Scientist: The target is a serine protease from Gammaproteobacteria: MYQGLYEKISKATGILTVFLGEEKISQGSCFCFLPIGAVLTAAHVVTGRMPIKHEDVIDPNVKYFIKFPNIPVLEYRVDFCAVTIQVEGLLNPIQIDLAMLLPKQNYNVRYPVIEAYSTPPLLGEEVFMAGYSDELEVPFLVDKIIDRQYEGVADFLNEMERGYLADMTGPLIKRAVVGNSRKVLAENTNSKIELKCDIFYLDNAVHSGASGGPIVNHSGNVVGIITQRAMTDASQNDIPSLRVPSGSAVGISLEVLSMIDRLRSS

The starting minibinder is: GKKIYKIVIEFDDGETLTLFIEDDDDDDDDDVLTVKITLFFVDEEGRAYEREIKLTKNKKTGEVTIERTLRELN

Folding the sequences together gives this model.
């Protein structure tokens, strides 16, 4: 019986929405790992694209909103976004698909913290992954039962776009087993790159929108972050992608955070 | 033929980041291998930065040079 574990994971898993003005340009999942409200997510959720360019993180017209269950939508700011590795001769960089965001101001809320461990999960270890799939729907079609002429309907629909689904359904949690842990070669036709960043494959799949969500062990600690594009590579004529077996998901271990901290201060 | 190049970045605390790069090494290739590692981050005041570590490895001697830069983006 995993009810207590699932409730813990659900509380700490949020919806991240990214807006350019009034337009939502990206949506995904995230989790809070520090009492100050710091969240981790996939970098491609933050920017809406891979590979990430610096102008994607400096546009003052882009806003980030995070909705945890039973907490109001809060505005966040980027703290860091991706590590990019360029090898001369490759068309596209390889990017570690990780970002961290911080609350934009000091909100008077108790953040729903789930502890994170840097140690990657073991081969054969059962884990639990959580996210807000784009395919999660309320049990009724809101646009069929709402008269769009009534005052306040537009505001309500805009709030639904900012992730208030989290209060209605919570995230989808799936069990998986680590089926491969260690080297995942990001390949193109001419080059292979191996990173000492622990990437692991899960024997269950996720859908769009779950990227950035936590991967949690039996003890209730986050051991990874859901991504389908932990690293990208390119050839002259191909769009680079991480090779992912059908029916699998990719996780990035949190060991990479120490590398990011070192890069930042070096 | 193809060659595998190992690049190691050592940090002040003795930890390392290691990259293995397989390259299609024809006779007319450049004699250096260049790798750039870039991190984008933002401070409390909204100032965005790019940290870059540029490594250049001489394919003939194995010598590596490392250049570190910090650039404000806005």
């Amino acid at each position: 019986m995993y009810q207590g574990l699932y409730e813990k994971i659900s509380k700490a898993t949020g919806i991240l929405t990214v807006f350019l003005g009034e337009e939502k340009i990206s949506q995904g999942s995230c989790f809070c790992f520090l009492p100050i409200g710091a969240v981790l997510t996939a970098a491609h959720v933050v920017t809406g694209r891979m590979p990430i360019k610096h102008e994607d993180v400096i546009d003052p017209n882009v806003k980030y909103f995070i909705k945890f269950p039973n907490i109001p939508v809060l505005e966040y700011r980027v703290d860091f976004c991706a590590v990019t590795i360029q090898v001369e001769g490759l068309l596209n960089p390889i990017q570690i698909d990780l970002a961290m965001l911080l609350p934009k101001q000091n909100y008077n809320v108790r953040y729903p913290v789930i502890e994170a461990y840097s140690t990657p999960p073991l081969l054969g270890e059962e884990v639990f992954m959580a996210g807000y799939s784009d395919e999660l729907e309320v049990p009724f079609l809101v646009d069929k039962i709402i008269d769009r002429q009534y005052e306040g309907v537009a505001d309500f629909l805009n709030e639904m776009e900012r992730g208030y689904l989290a209060d209605m359904t919570g995230p989808l949690i799936k069990r998986a087993v680590v089926g491969n842990s260690r080297k995942v070669l990001a390949e193109n036709t001419n080059s292979k790159i191996e990173l000492k960043c622990d990437i692991f494959y899960l024997d269950n799949a996720v859908h769009s929108g779950a990227s950035g969500g936590p991967i949690v062990n039996h003890s209730g600690n986050v051991v990874g972050i859901i991504t389908q594009r932990a690293m990208t590579d390119a050839s002259q004529n191909d769009i680079p992608s991480l090779r992912v077996p059908s029916g699998s998901a990719v996780g990035i271990s949190l060991e990479v955070l120490s590398m990011i901290d070192r890069l930042r201060s070096s | 033929g193809k060659k595998i190049y190992k690049i190691v970045i050592e940090f002040d605390d003795g930890e390392t980041l290691t990259l293995f790069i397989e390259d299609d090494d024809d006779d007319d290739d450049d004699d250096v291998l260049t790798v750039k590692i870039t991190l984008f981050f933002v401070d409390e005041e909204g100032r965005a930065y790019e940290r870059e570590i540029k490594l250049t490895k001489n394919k003939k001697t194995g010598e590596v040079t490392i250049e570190r830069t910090l650039r404000e983006l806005n």

All structures and outcomes here are computational predictions, not measurements.

What affinity change is expected from the binder substitutions Asp13Trp and Lys36Ser?

Colleague: A decrease. Trp13, in a binder loop, still touches target Arg262 but cannot form aspartate's salt bridge, and binder Phe11 loses that arginine too. Ser36 keeps the backbone hydrogen bond to target Gln86, so position 13 is the likelier cause.

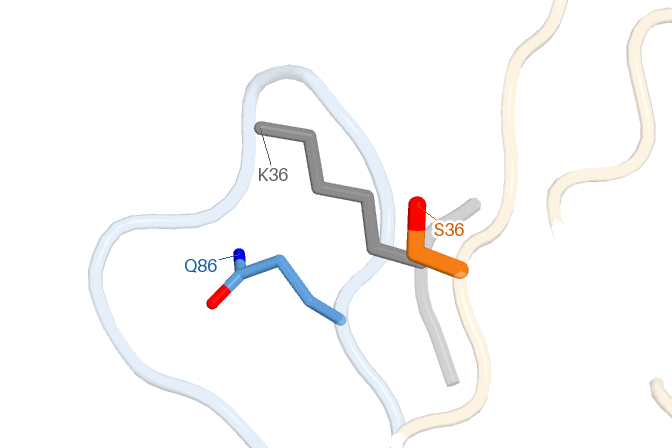
Lys36Ser beside target Gln86, with the old side chain gray, the new one orange and the target blue. In every panel, a dashed line is a polar contact in that particular model; the discussion ignores those that don't recur across predictions.

Scientist: Describe the change in predicted affinity from Glu22Asp with Ile37Met.

Colleague: It falls. The shorter Asp22 loses both packing and a backbone hydrogen bond with target Lys192. Met37 retains target Ile85 and Leu263, though a flexible chain may fit there less well than branched isoleucine.

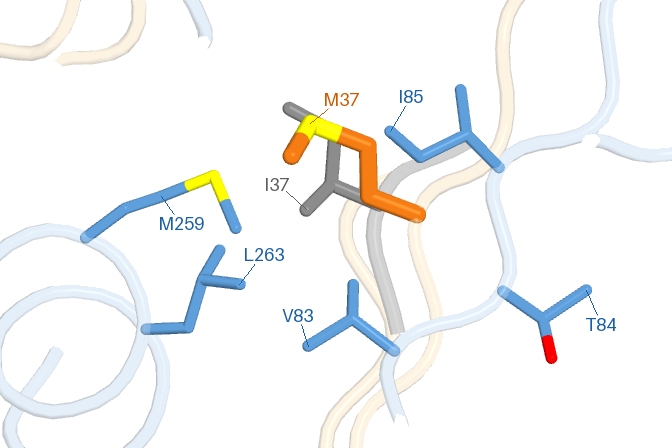
Ile37Met near target Ile85, Met259 and Leu263.

Scientist: Would Thr18Pro with Val42Ala make a stronger or weaker candidate?

Colleague: Neither; the predictions are about equal. Binder position 18 only grazes the target either way. Ala42 loses target Val78 but keeps its backbone hydrogen bonds to Asp79 and Arg264. Binder Arg51 loses its hydrogen bonds to the target, without evident net cost.

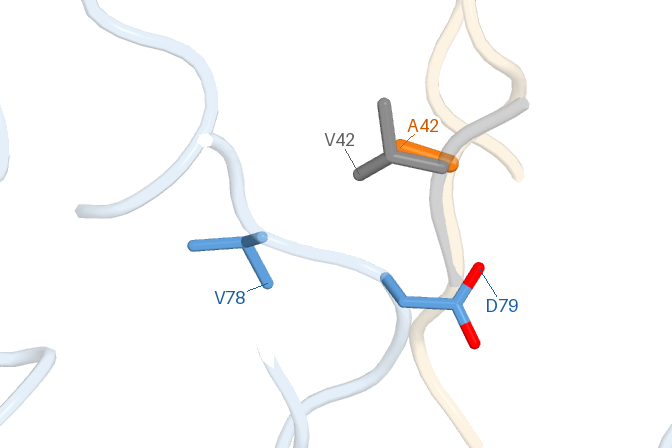
Val42Ala beside target Val78 and Asp79.

Scientist: How do Glu22Trp and Arg51Ser alter recognition of the target?

Colleague: Predicted recognition worsens. Trp22 preserves the contacts with target Lys192. The short Ser51 bonds to the backbone of target Leu263 but no longer reaches Ser266, and binder Phe11 comes off Leu263. Since the previous mutant tolerates losing Arg51's bonds, the lost packing may matter more.

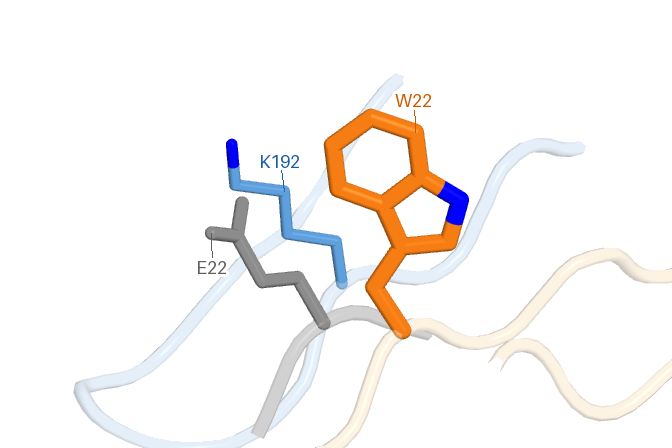
Glu22Trp beside target Lys192.

Scientist: What is the expected affinity change for Ile21Leu with Leu39Asp?

Colleague: A large decrease, with no reliable bound arrangement. In the baseline, still the starting design, Ile21 touches target Val87, while Leu39 nestles among target Phe80, Ile260, Leu263 and Arg264. Burying a charge in that mostly hydrophobic pocket is probably costly.

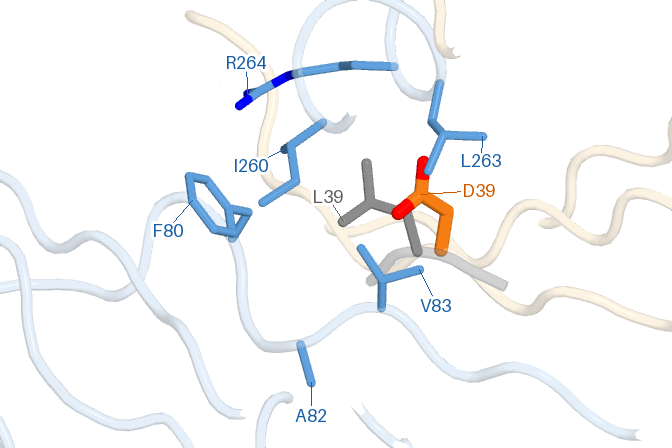
Leu39Asp overlaid on the earlier pose, among target Phe80, Ile260, Leu263 and Arg264.

Scientist: What happens to predicted affinity with Leu17Ile and Leu39Glu?

Colleague: It falls. Ile17 adds target Arg262 and Leu263 to its Met259 contact. Glu39 forms a salt bridge with target Arg264 but abandons Phe80, Ile260 and Leu263, and binder Phe11 and Ile37 also lose Leu263. Charge pairing apparently cannot replace that hydrophobic packing.

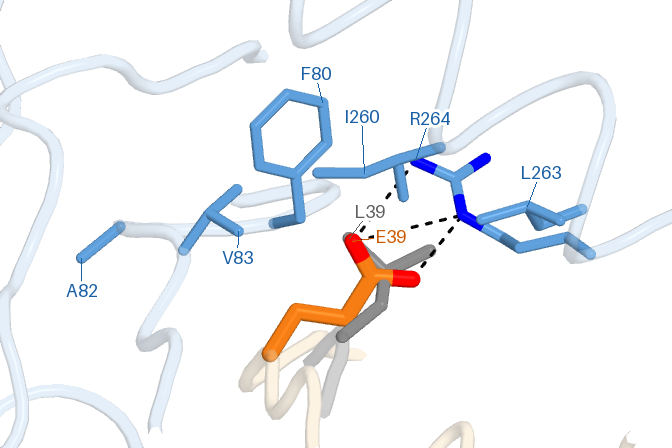
Leu39Glu among target Phe80, Ile260, Leu263 and Arg264.

Scientist: Is the Ile9Tyr, Phe40Ala mutant a stronger or weaker candidate?

Colleague: Stronger, by prediction, and it becomes the baseline. Tyr9 brushes target Ser266, whereas isoleucine has no lasting contact. Ala40 keeps the packing against target His54 and the backbone bond to Cys81, while binder Glu50 gains a hydrogen bond to His54. Removing the bulky ring may relieve crowding, but neither substitution is tested alone.

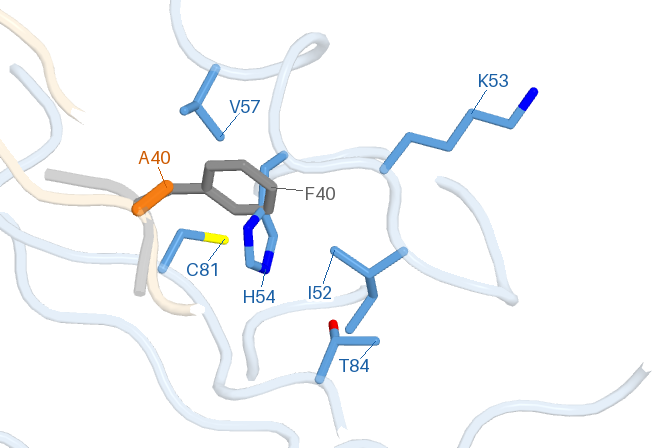
Phe40Ala near target His54, Val57 and Cys81.

Scientist: How does adding Ile37Met and Lys54Phe affect recognition?

Colleague: It is predicted to worsen greatly. Met37 still meets target Ile85 and Leu263, while binder Phe54 loses lysine's faint contact with target Glu88. Elsewhere, binder Asp13, Leu17 and Glu50 lose contacts with target Arg262, Leu195 and His54, respectively. These scattered changes do not clearly explain so large a drop.

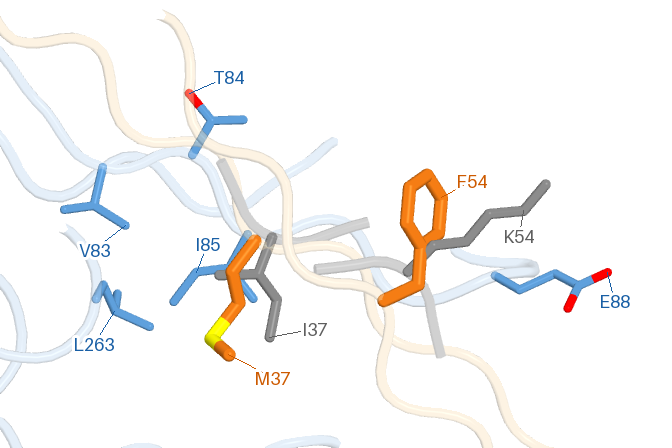
Ile37Met and Lys54Phe with target Ile85, Glu88 and Leu263.

Scientist: What affinity change is expected from Ala40Val, Val42Ile and Arg68Lys?

Colleague: An increase, so all three join the baseline. The longer Ile42 reaches target Val57 as well as Val78. Val40 stays against target His54, although its backbone bond to Cys81 disappears, as does binder Glu50's bond to His54. Lys68, like arginine, only skims target Ser266. The extra hydrophobic contact at 42 is a plausible but unproven cause.

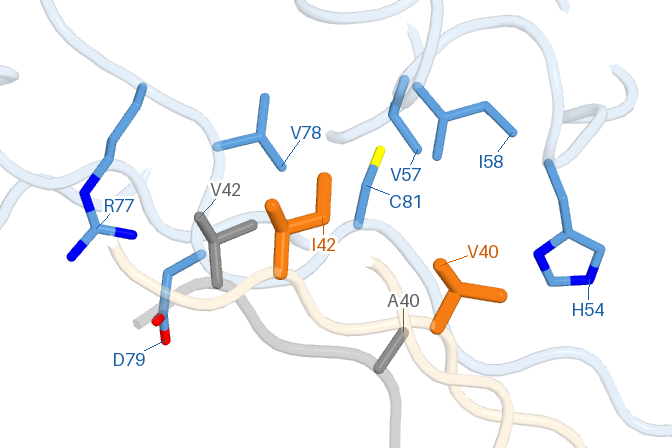
Val42Ile and Ala40Val with target His54, Val57, Val78 and Cys81.

Scientist: Describe the predicted affinity after Val8Ala, Ile37Lys and Leu39Val.

Colleague: It falls steeply. Binder position 8 stays off the interface. Lys37 keeps target Ile85 but loses Leu263, and the smaller Val39 gains target Val83 while losing Ile260 and Arg264. A charge on this nonpolar surface and an underfilled pocket could both contribute.

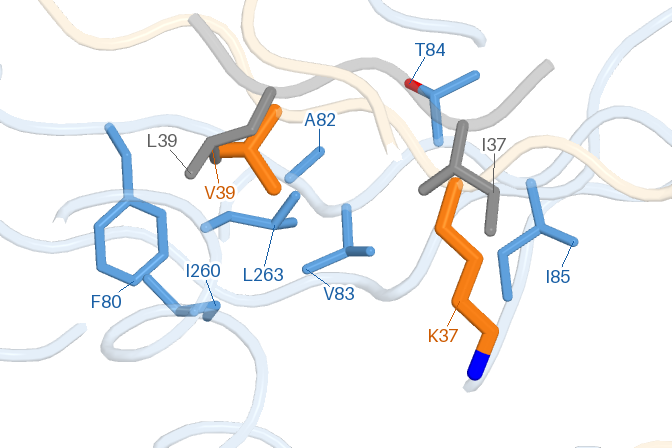
Leu39Val and Ile37Lys among target Phe80, Val83, Ile85, Ile260 and Leu263.

Scientist: Would Phe11Asp, Thr16Phe and Leu17Tyr strengthen or weaken the candidate?

Colleague: It is predicted to be far weaker, and the binder shifts position. Asp11 loses the ring's packing against target Arg262 and Leu263, and binder Asp13 loses its salt bridge. Tyr17 leaves target Met259 and, like Phe16, merely brushes target Leu185. The original hydrophobic side chains probably anchor the binder to the target helix.

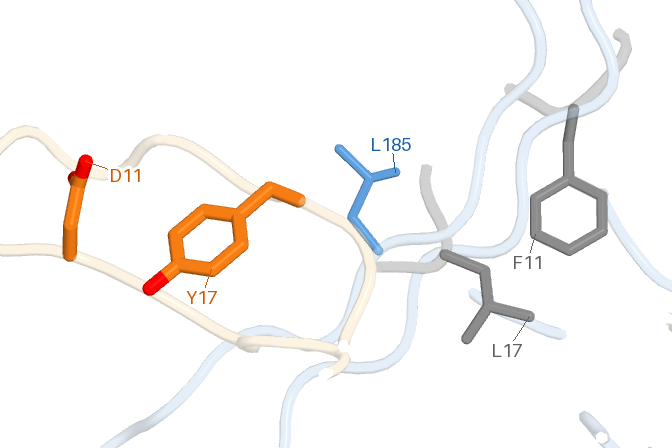
Phe11Asp and Leu17Tyr near target Leu185, with the old binder overlaid on the new pose.

Scientist: How do Thr18Val, Leu33Val and Ile42Ala alter recognition?

Colleague: Modelled recognition worsens. Val18 gains only glancing contacts, and Val33 loses one with target Val87. Ala42 keeps the backbone bond to target Asp79 but gives up Val57 and Val78. Alanine is tolerated in place of valine earlier, but isoleucine may have more packing to lose.

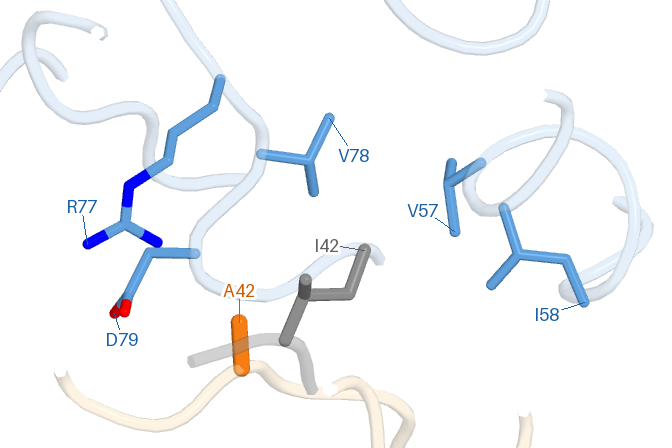
Ile42Ala near target Val57, Val78 and Asp79.

Scientist: What is the expected affinity change for Phe11Asn with Asp13Glu?

Colleague: A decrease. Polar Asn11 keeps target Arg262 but loses Leu263, as does binder Leu39. Glu13 has aspartate's charge yet loses the packing and salt bridge with Arg262, suggesting that geometry matters alongside charge.

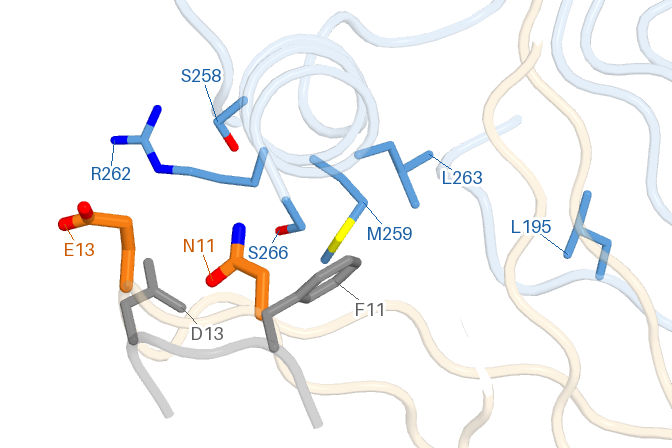
Phe11Asn and Asp13Glu near target Met259, Arg262 and Leu263.

Scientist: How does predicted affinity respond to Glu22Trp, Ile42Tyr and Glu50Asp?

Colleague: It holds about steady, so the baseline stays. Unlike the baseline's Glu22, Trp22 lies against target Asn190, Ser191 and Lys192. Tyr42 keeps target Val78 and trades packing against Val57 for a hydrogen bond to its backbone. Position 50 remains unengaged. Binder Asp43 and Ala48 lose target Arg77 and Ile58, perhaps offsetting the gains.

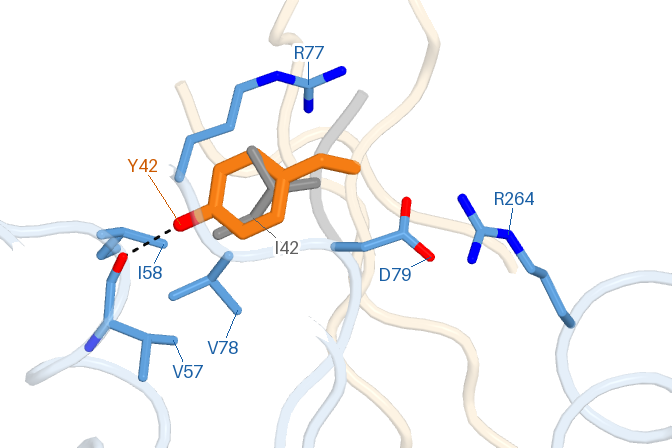
Ile42Tyr among target Val57, Val78, Asp79 and Arg264.

Scientist: Is the Phe20Tyr, Val40Ala mutant stronger or weaker?

Colleague: Neither; it is predicted to be about equivalent and is not kept. Tyr20 gains packing against target Glu194. With Ala40, the backbone bond to target Cys81 returns, as does binder Glu50's bond to target His54. The contacts do not explain why these additions bring no benefit.

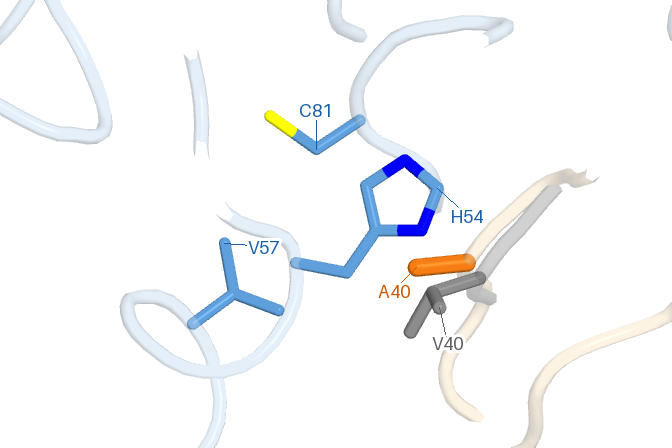
Val40Ala near target His54, Val57 and Cys81.

Scientist: Which design is best overall?

Colleague: The one carrying Ile9Tyr, Phe40Val, Val42Ile and Arg68Lys. Its interface is confidently modelled, and it is predicted to be far better than the start: GKKIYKIVYEFDDGETLTLFIEDDDDDDDDDVLTVKITLVFIDEEGRAYEREIKLTKNKKTGEVTIEKTLRELN

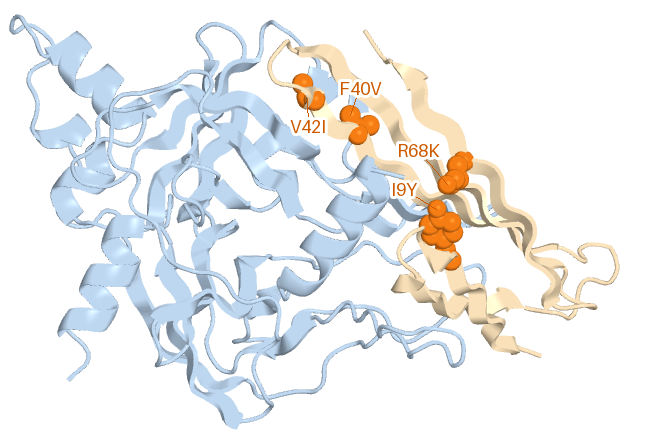
The final complex, with the target pale blue, the binder pale orange and side chains that differ from the start as orange spheres.

Scientist: What does this target want from a binder?

Colleague: The predictions favor a binder strand whose positions 34, 36, 38 and 42 form backbone hydrogen bonds with target Glu88, Gln86, Thr84 and Asp79. Beside it, hydrophobic binder residues Phe11, Leu17, Ile37, Leu39 and Phe41 cover target Phe80, Ile85 and the helix around Leu263, while binder Asp13 pairs with target Arg262. A small side chain, alanine or valine, suits position 40 against target His54. Position 42 appears to benefit from one long enough to reach both target Val57 and Val78, such as isoleucine.

They disfavor mutants with polar residues at 11, charges at 37 or 39, methionine at 37, or a replacement for Asp13, although each of these comes with other substitutions. Extra peripheral contacts at 20 and 22 bring no clear predicted gain, so preserving the hydrophobic center comes first.